Editing a minibinder against a bacterial sigma factor

The target, an RNA polymerase sigma factor from Eubacteriales: MMECDLILQAQNGNTEAMNRLIIHYYPMVFAFFYRNTNQYHQSKDLTQEVFIKMVVAISKYRPQSKFKSWLFTIASNHLKNYYRSRSRHPEPAELEENIPASFDEAEEIAVRNDIRDALLELPREQKEVIILHYYQEFSFREIAEITGENESTLKARARYGLNKLRSKWGGS

The starting binder, 63 residues long: MEEIAKYKSKDGFITLFLAKQNGTYYLYVLKSDKHNNASLTQYVITKEAAKAFKEFIKKLKKL

This is the structural model for those sequences.
Amino acid sequence: MMECDLILQAQNGNTEAMNRLIIHYYPMVFAFFYRNTNQYHQSKDLTQEVFIKMVVAISKYRPQSKFKSWLFTIASNHLKNYYRSRSRHPEPAELEENIPASFDEAEEIAVRNDIRDALLELPREQKEVIILHYYQEFSFREIAEITGENESTLKARARYGLNKLRSKWGGS
Amino acid sequence: MEEIAKYKSKDGFITLFLAKQNGTYYLYVLKSDKHNNASLTQYVITKEAAKAFKEFIKKLKKL
Repeated sequence: MMECDLILQAQNGNTEAMNRLIIHYYPMVFAFFYRNTNQYHQSKDLTQEVFIKMVVAISKYRPQSKFKSWLFTIASNHLKNYYRSRSRHPEPAELEENIPASFDEAEEIAVRNDIRDALLELPREQKEVIILHYYQEFSFREIAEITGENESTLKARARYGLNKLRSKWGGS
Repeated sequence: MEEIAKYKSKDGFITLFLAKQNGTYYLYVLKSDKHNNASLTQYVITKEAAKAFKEFIKKLKKL
């Protein structure tokens, strides 16, 4: 079944279609939060919130944007809300003993530990654009829709972020 | 759709949420596991059942 047919069926109340969309996108949304925050338990909570919002709001989705872009608009908004809350009440980085051992071994194929550590040092806005563009494969036009920023700003953020990553490894 | 009430388990794997759309009440169970497998189960319920589930969710939060 094509994704557009699944979306239409989910909009009309078909629970099996909704469930197939959740199964497909759930790991992608979790990885988005985990790459941005390095907070395993908070990333689980944020992911659950995104999919609750997706269920509640899917009847409002219109195909002028791709469904993945619409879903990641919800995710990006939740990430911003998370950061706003943390700016007011900063919390220390999560201790590794609270992270399941199987999660560390099941970390996404494209994510390396040294790249993940370098991403954590980037400013939030640069990190998000790099994650959306290189890991989630959004175009800068799509990222503009997701974040509400203009394309030229996003391209600059990606370039500055990549330059910082290269300088950390001596490849600048 | 209007979200009425929500409960998240302490381990982060289960969310119950009660919702309303067009006069119909729904209970959703969103489950996940440590491998990010997820599933959604929907129950259509009566207004009376929704009221009872809302009270039940309040009790769960006290535990």

The site is mostly helical, with nonpolar target residues (Ile22, Ile52, Val55, Val56), the ring of Tyr26, and a polar stretch (Lys44, Asp45, Gln48, Glu49). The binder faces it with four strands and their loops. All structures and outcomes here are computer predictions, not measurements. Each step edits the working design, the best binder so far. Edited residues are the binder's; the partners they touch are the target's.

1. What happens with Lys6Leu, Asn36His and Leu40Ala? Lys6 forms a salt bridge with target Glu49, Asn36 touches Tyr26, Pro27 and Phe30, and Leu40 meets Ile22 and hydrogen-bonds through the backbone with Asn19. Prediction: The variant ranks far worse, with no reliable placement. Losing both a charge pair and nonpolar bulk may be responsible.

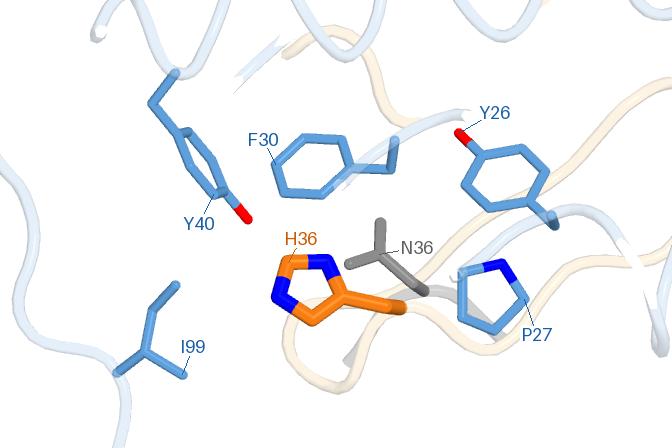
Asn36His (old side chain gray, new orange) near target Tyr26, Pro27 and Phe30 (blue). Dashes in these pictures mark polar contacts in a single prediction; the text follows the consensus of the predictions, so the two can differ.

2. How do Gly12Ala and Ala38Pro fare? Loop residue Gly12 grazes target Lys44 and Gln48; Ala38, on strand 4, rests against Tyr26. Prediction: The pair ranks better and becomes the working design. Pro38 reaches Ile22 and Ile23 as well as Tyr26, while Ala12 has no lasting partner. Proline's ring probably fills this nonpolar patch more fully.

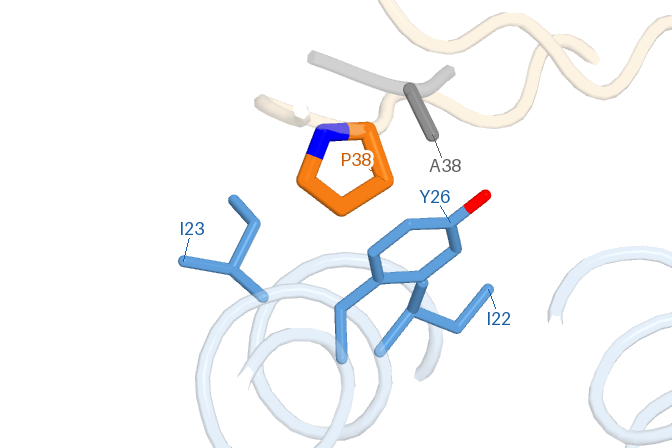
Ala38Pro beside target Ile22, Ile23 and Tyr26.

3. What follows from Phe13Asn, Phe17Leu and Asn36Gly? Phe13 lies against target Lys44, Asp45 and Gln48, Phe17 covers Ile52, Val55 and Val56, and Asn36 brushes the Tyr26 area. Prediction: They are expected to diminish binding sharply. Asn13 only skims Gln48, Leu17 loses Val55, and Gly36 touches little. Giving up two aromatic rings may leave too much surface uncovered.

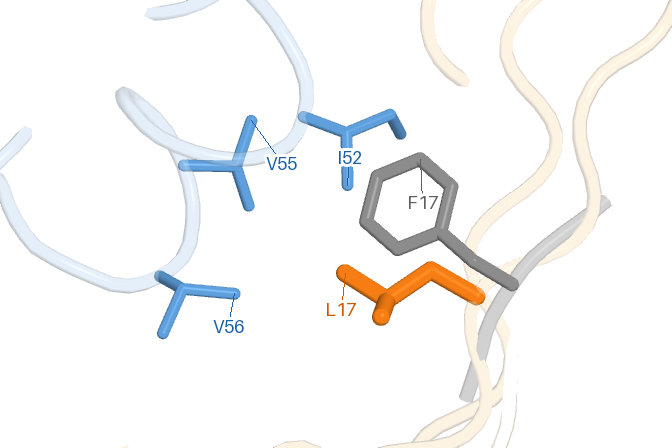
Phe17Leu beside target Ile52, Val55 and Val56.

4. What about Lys8Arg, Lys31Ser and Asn36Gly? Lys8, on strand 1, pairs with target Asp45; Lys31 and Asn36 make only glancing contacts. Prediction: This set ranks much worse. Arg8 bridges both Asp45 and Glu49, but binder Ser32 loses its packing against Tyr26. The contacts do not clearly explain so large a drop.

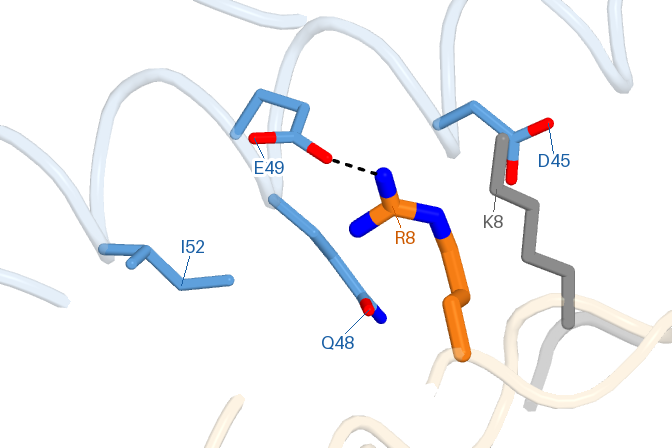
Lys8Arg near target Asp45 and Glu49, with the old binder overlaid on the new pose.

5. What do Leu30Lys, Lys31His and Gln42Leu do? Leu30, on strand 3, sits against target Gln48 and Phe51, Lys31 grazes Gln48, and Gln42 hydrogen-bonds to Thr15. Prediction: They are predicted to be very harmful, leaving the pose uncertain. Plausibly, lysine's charge suits the nonpolar contact poorly, and leucine cannot replace glutamine's hydrogen bond.

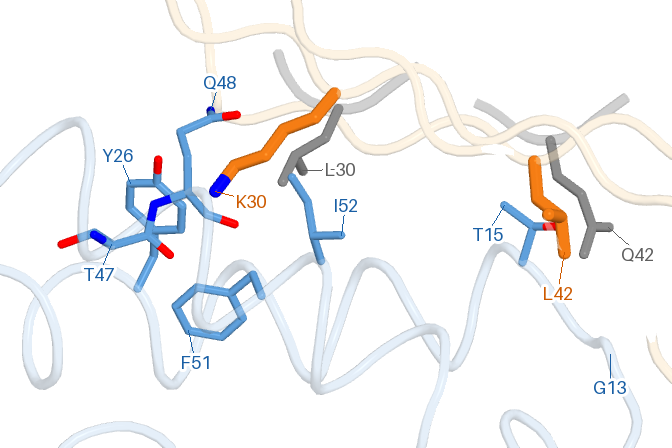
Leu30Lys and Gln42Leu near target Gln48, Phe51 and Thr15, with the variant overlaid on the earlier pose.

6. How does the binder take Lys6Arg and Pro38Phe? Lys6 now pairs with target Asp45, and Pro38 nestles against Ile22, Ile23 and Tyr26. Prediction: It ranks far worse and finds no dependable pose. Arginine keeps the charge, so suspicion falls on phenylalanine, which may be too bulky here.

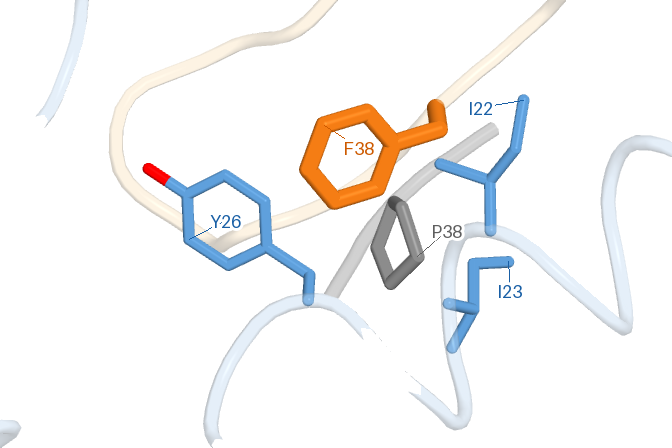
Pro38Phe beside target Ile22, Ile23 and Tyr26.

7. Where do Phe17Leu, Ser32Asp and Pro38Ala lead? Phe17 covers target Ile52, Val55 and Val56, Ser32 touches Tyr26, and Pro38 spans Ile22, Ile23 and Tyr26. Prediction: Modelled binding diminishes greatly. Asp32 gains a salt bridge to Lys44 and a hydrogen bond to Tyr26, but Ala38 keeps only Tyr26, Leu17 loses Val55, and binder Phe13 loses its packing. The polar gains apparently cannot repay these losses.

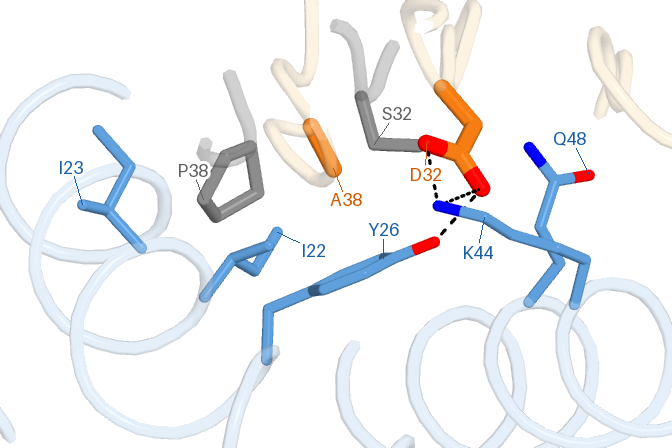
Ser32Asp and Pro38Ala near target Lys44, Tyr26, Ile22 and Ile23.

8. What comes of Lys8Ile, Thr15Ser and Phe17Val? Lys8 pairs with target Asp45, Thr15 hydrogen-bonds to Gln48 and touches Ile52, and Phe17 covers Ile52, Val55 and Val56. Prediction: Together they are predicted to boost binding, and all are carried forward. Ile8 lies against Gln48, Glu49 and Ile52, Ser15 keeps the hydrogen bond, and Val17 retains only Ile52. Packing at position 8 may be worth more than the salt bridge, though no edit is tested alone.

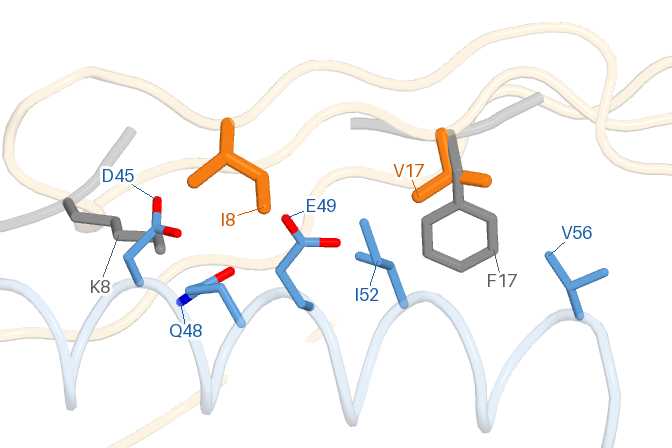
Lys8Ile and Phe17Val near target Gln48, Glu49 and Ile52, with the old binder overlaid on the new pose.

9. What is the effect of Ala12Val, Lys34Arg and Leu40Met? Ala12 now touches target Lys44, Asp45 and Gln48, Lys34 has a backbone hydrogen bond with Tyr40, and Leu40 sits among Met18, Ile22 and Val55. Prediction: The result ranks far worse, without a trustworthy pose. These chemically mild edits may spoil a close fit at position 12 or 40.

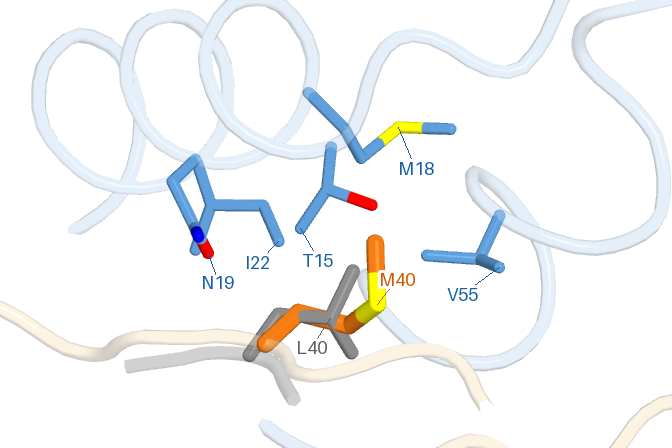
Leu40Met among target Met18, Ile22 and Val55.

10. How do Asp33Gly, Lys34Gly and Leu40Gly turn out? Asp33 and Lys34 make backbone hydrogen bonds with target Lys44 and Tyr40 respectively; Leu40 contacts Met18, Ile22 and Val55. Prediction: The trio is predicted to be highly harmful, and placement is unresolved. Glycines probably loosen the backbone and leave leucine's space empty.

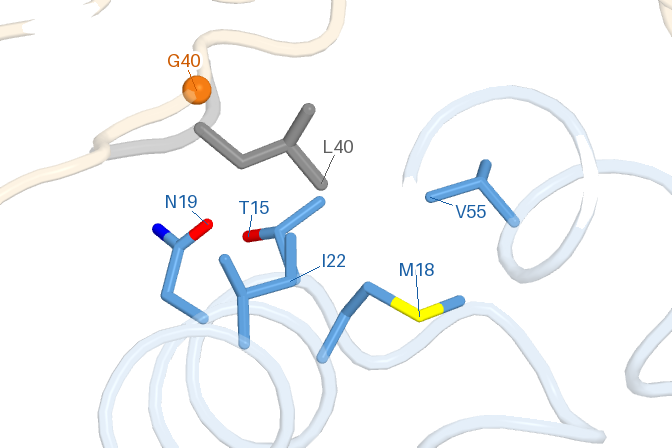
Leu40Gly among target Met18, Ile22 and Val55.

11. What do Val17Leu, Asn22Gly and Asn36Gly bring? Val17, on strand 2, touches target Ile52, loop residue Asn22 has no regular partner, and Asn36 meets Tyr26 and Phe30 and hydrogen-bonds to Lys44. Prediction: The variant ranks better and takes over as the working design. Leu17 extends across Ile52, Val55 and Val56, while the glycines touch little or nothing. Its longer reach is a likely reason, although Leu17 and Gly36 also appear in earlier losing sets, so context seems to matter.

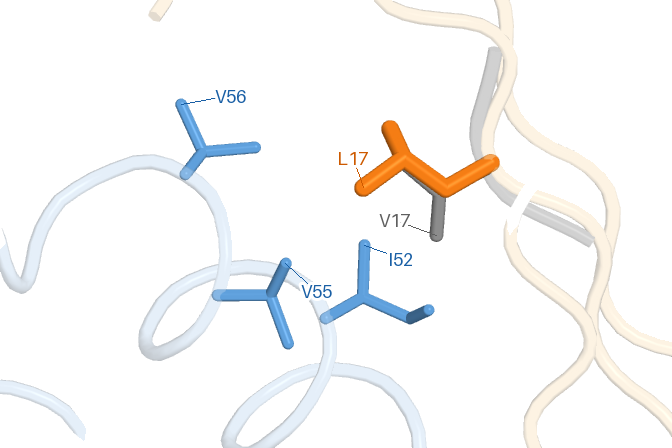
Val17Leu beside target Ile52, Val55 and Val56.

12. What happens with Asp11Glu, Gly36Leu and Leu40Asp? Asp11 brushes target Lys44, Gly36 brushes Tyr26, and Leu40 lies among Met18, Ile22 and Val55. Prediction: They rank much worse, yielding no credible pose. Burying aspartate's charge among nonpolar side chains is probably costly.

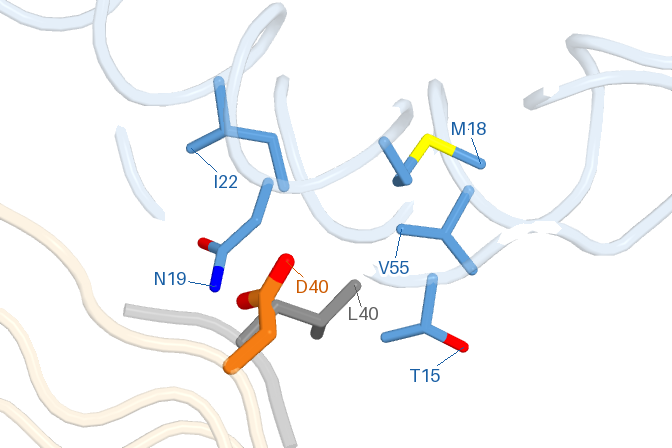
Leu40Asp near target Met18, Ile22 and Val55, with the variant overlaid on the earlier pose.

13. How about Glu3Ile, Ala12Lys and Phe13Trp? Glu3 touches target Val56, Ala12 meets Lys44 and Asp45, and Phe13 leans on Lys44. Prediction: Predicted binding diminishes steeply, and the pose is in doubt. Larger side chains may crowd this loop, and Lys12 could repel target Lys44.

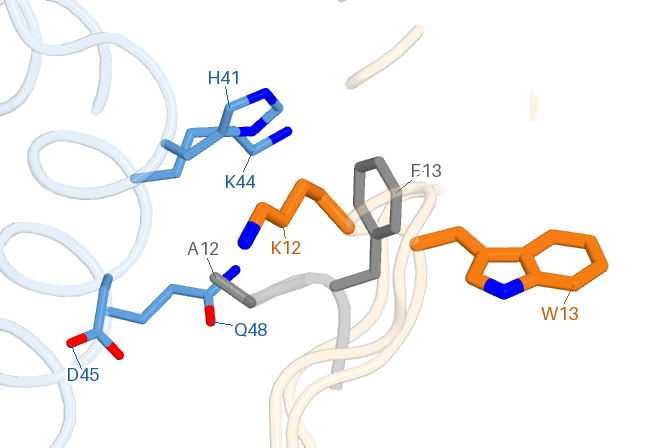
Phe13Trp and Ala12Lys near target Lys44 and Asp45.

14. What follows from Ile8Val, Asp11Asn and His35Ser? Ile8 rests on target Gln48 and Glu49, Asp11 skims Lys44, and His35 has a backbone hydrogen bond with Ser102. Prediction: The set ranks far worse. Val8 keeps its partners and adds Asp45, and Asn11 hydrogen-bonds to His41, but Ser35 loses contact and binder Ser32 stops packing against Tyr26. Those losses may contribute, without readily explaining the size of the fall.

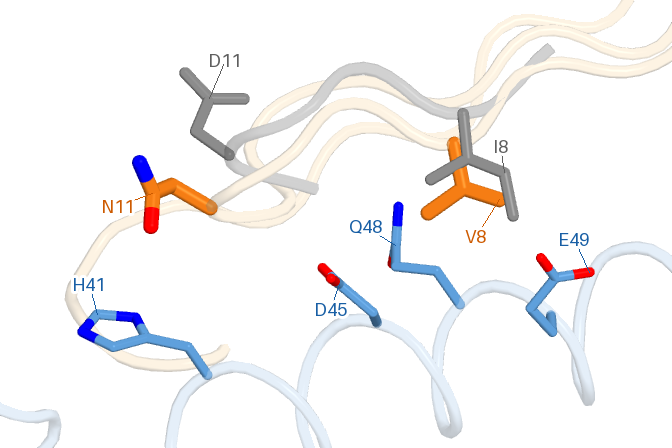
Ile8Val and Asp11Asn near target His41, Asp45, Gln48 and Glu49.

15. What do Phe13Trp, Leu30Glu and Gln42Met do? Phe13 touches target Lys44, Leu30 contacts Ile22, Gln48, Phe51 and Ile52, and Gln42 hydrogen-bonds to Thr15. Prediction: They are predicted to be strongly harmful. The binder shifts pose: Glu30 bonds with Tyr40 and Lys44, Met42 meets Ile22, Tyr26 and Phe51, and Trp13 has no stable partner. Charging a central nonpolar position probably disfavors the original arrangement.

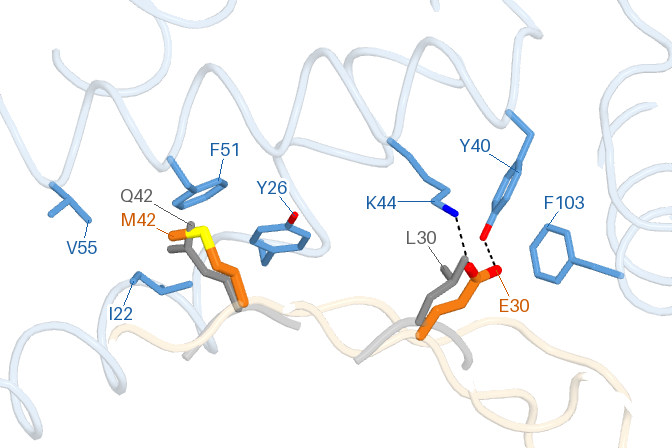
Leu30Glu and Gln42Met near target Tyr40, Lys44, Ile22 and Phe51, with the old binder overlaid on the new pose.

16. Where do Met1Phe, Ala12Arg and Leu17Asp lead? Met1 touches target Val56, Ala12 meets Lys44 and Asp45, and Leu17 spans Ile52, Val55 and Val56. Prediction: The variant ranks far worse and cannot be placed reliably. Aspartate is a poor match for that nonpolar patch, and arginine may be too large at position 12.

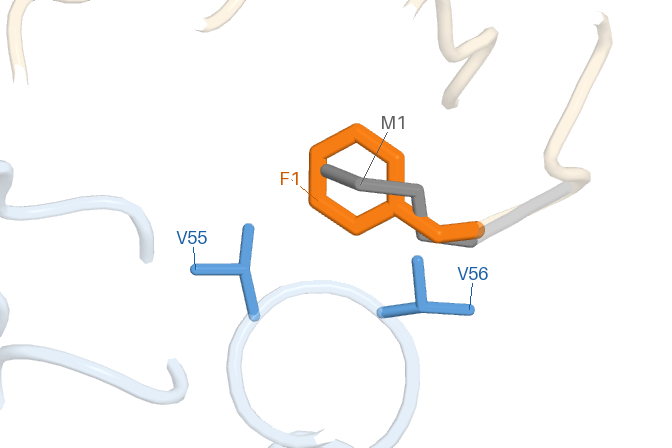
Met1Phe near target Val55 and Val56, with the variant overlaid on the earlier pose.

17. How do Asp11Ser, Leu30Ile and Ser32Gln fare? Asp11 grazes target Lys44, Leu30 contacts Ile22, Gln48, Phe51 and Ile52, and Ser32 hydrogen-bonds to Tyr26 and Lys44. Prediction: A large loss of binding is expected. Ile30 merely brushes Gln48 and Ile52, Gln32 keeps Tyr26 but loses Lys44, and Ser11 remains marginal. Isoleucine branches nearer the backbone than leucine, which suggests that shape matters at position 30.

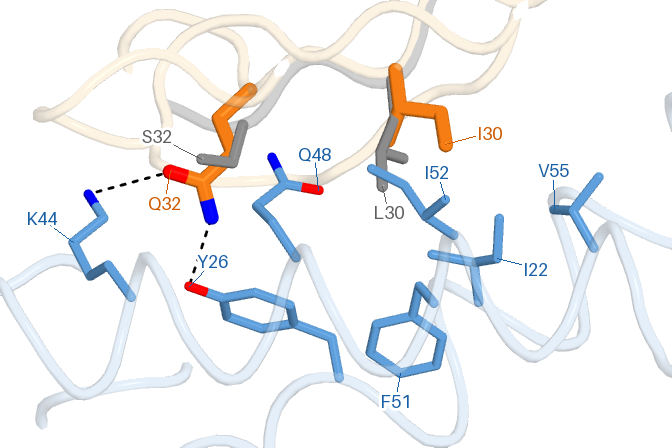
Ser32Gln and Leu30Ile near target Tyr26, Lys44, Gln48 and Ile52.

18. What comes of Ser15Thr, Gly22Asn and Pro38Ala? Ser15 hydrogen-bonds to target Gln48 and touches Ile52, Gly22 has no regular partner, and Pro38 spans Ile22, Ile23 and Tyr26. Prediction: These returns to starting residues rank much worse. Thr15 keeps serine's contacts and Asn22 stays clear, but Ala38 loses both isoleucines, making the missing proline the likeliest cause.

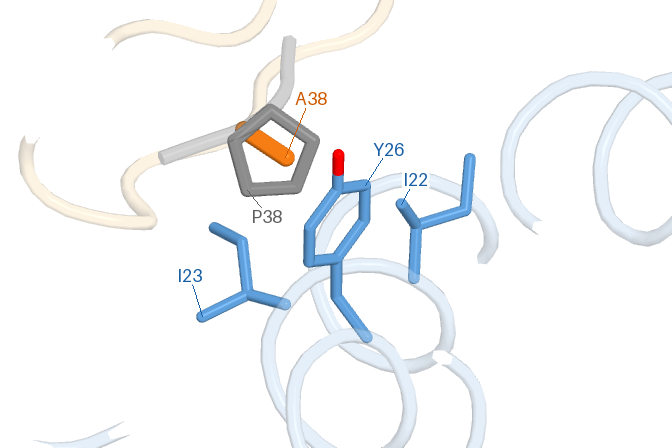
Pro38Ala beside target Ile22, Ile23 and Tyr26.

The best design overall comes from step 11: MEEIAKYISKDAFISLLLAKQGGTYYLYVLKSDKHGNPSLTQYVITKEAAKAFKEFIKKLKKL

It carries Lys8Ile, Gly12Ala, Thr15Ser, Phe17Leu, Asn22Gly, Asn36Gly and Ala38Pro. It ranks far better than the start, and its interface is predicted with confidence.

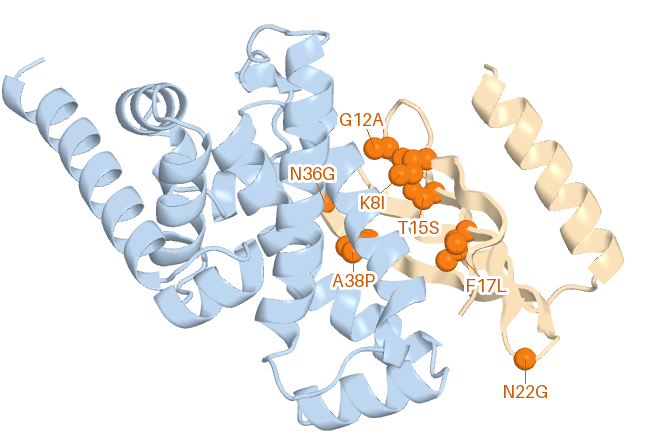
The whole final complex, target pale blue and binder pale orange, with side chains that differ from the start as orange spheres.

What does this target want? Edits always come in groups, so single positions are judged by inference. The predictions favor well-fitted nonpolar side chains on the binder's strands: Pro38 against target Ile22, Ile23 and Tyr26; Leu40 among Met18, Ile22 and Val55; Leu30 against Ile22, Gln48, Phe51 and Ile52; Leu17 across Ile52, Val55 and Val56; and Ile8 along Gln48 and Glu49.

Around these, they favor hydrogen bonds from binder Ser15 to target Gln48, Ser32 to Tyr26 and Lys44, and Gln42 to Thr15, with a small Ala12 and an aromatic Phe13 beside Lys44. They disfavor charge at binder positions 17, 30 and 40, extra bulk at 12, 13 and 38, and giving up packing to gain a salt bridge. Even similar replacements for Leu30 and Leu40 appear only in variants that rank far worse.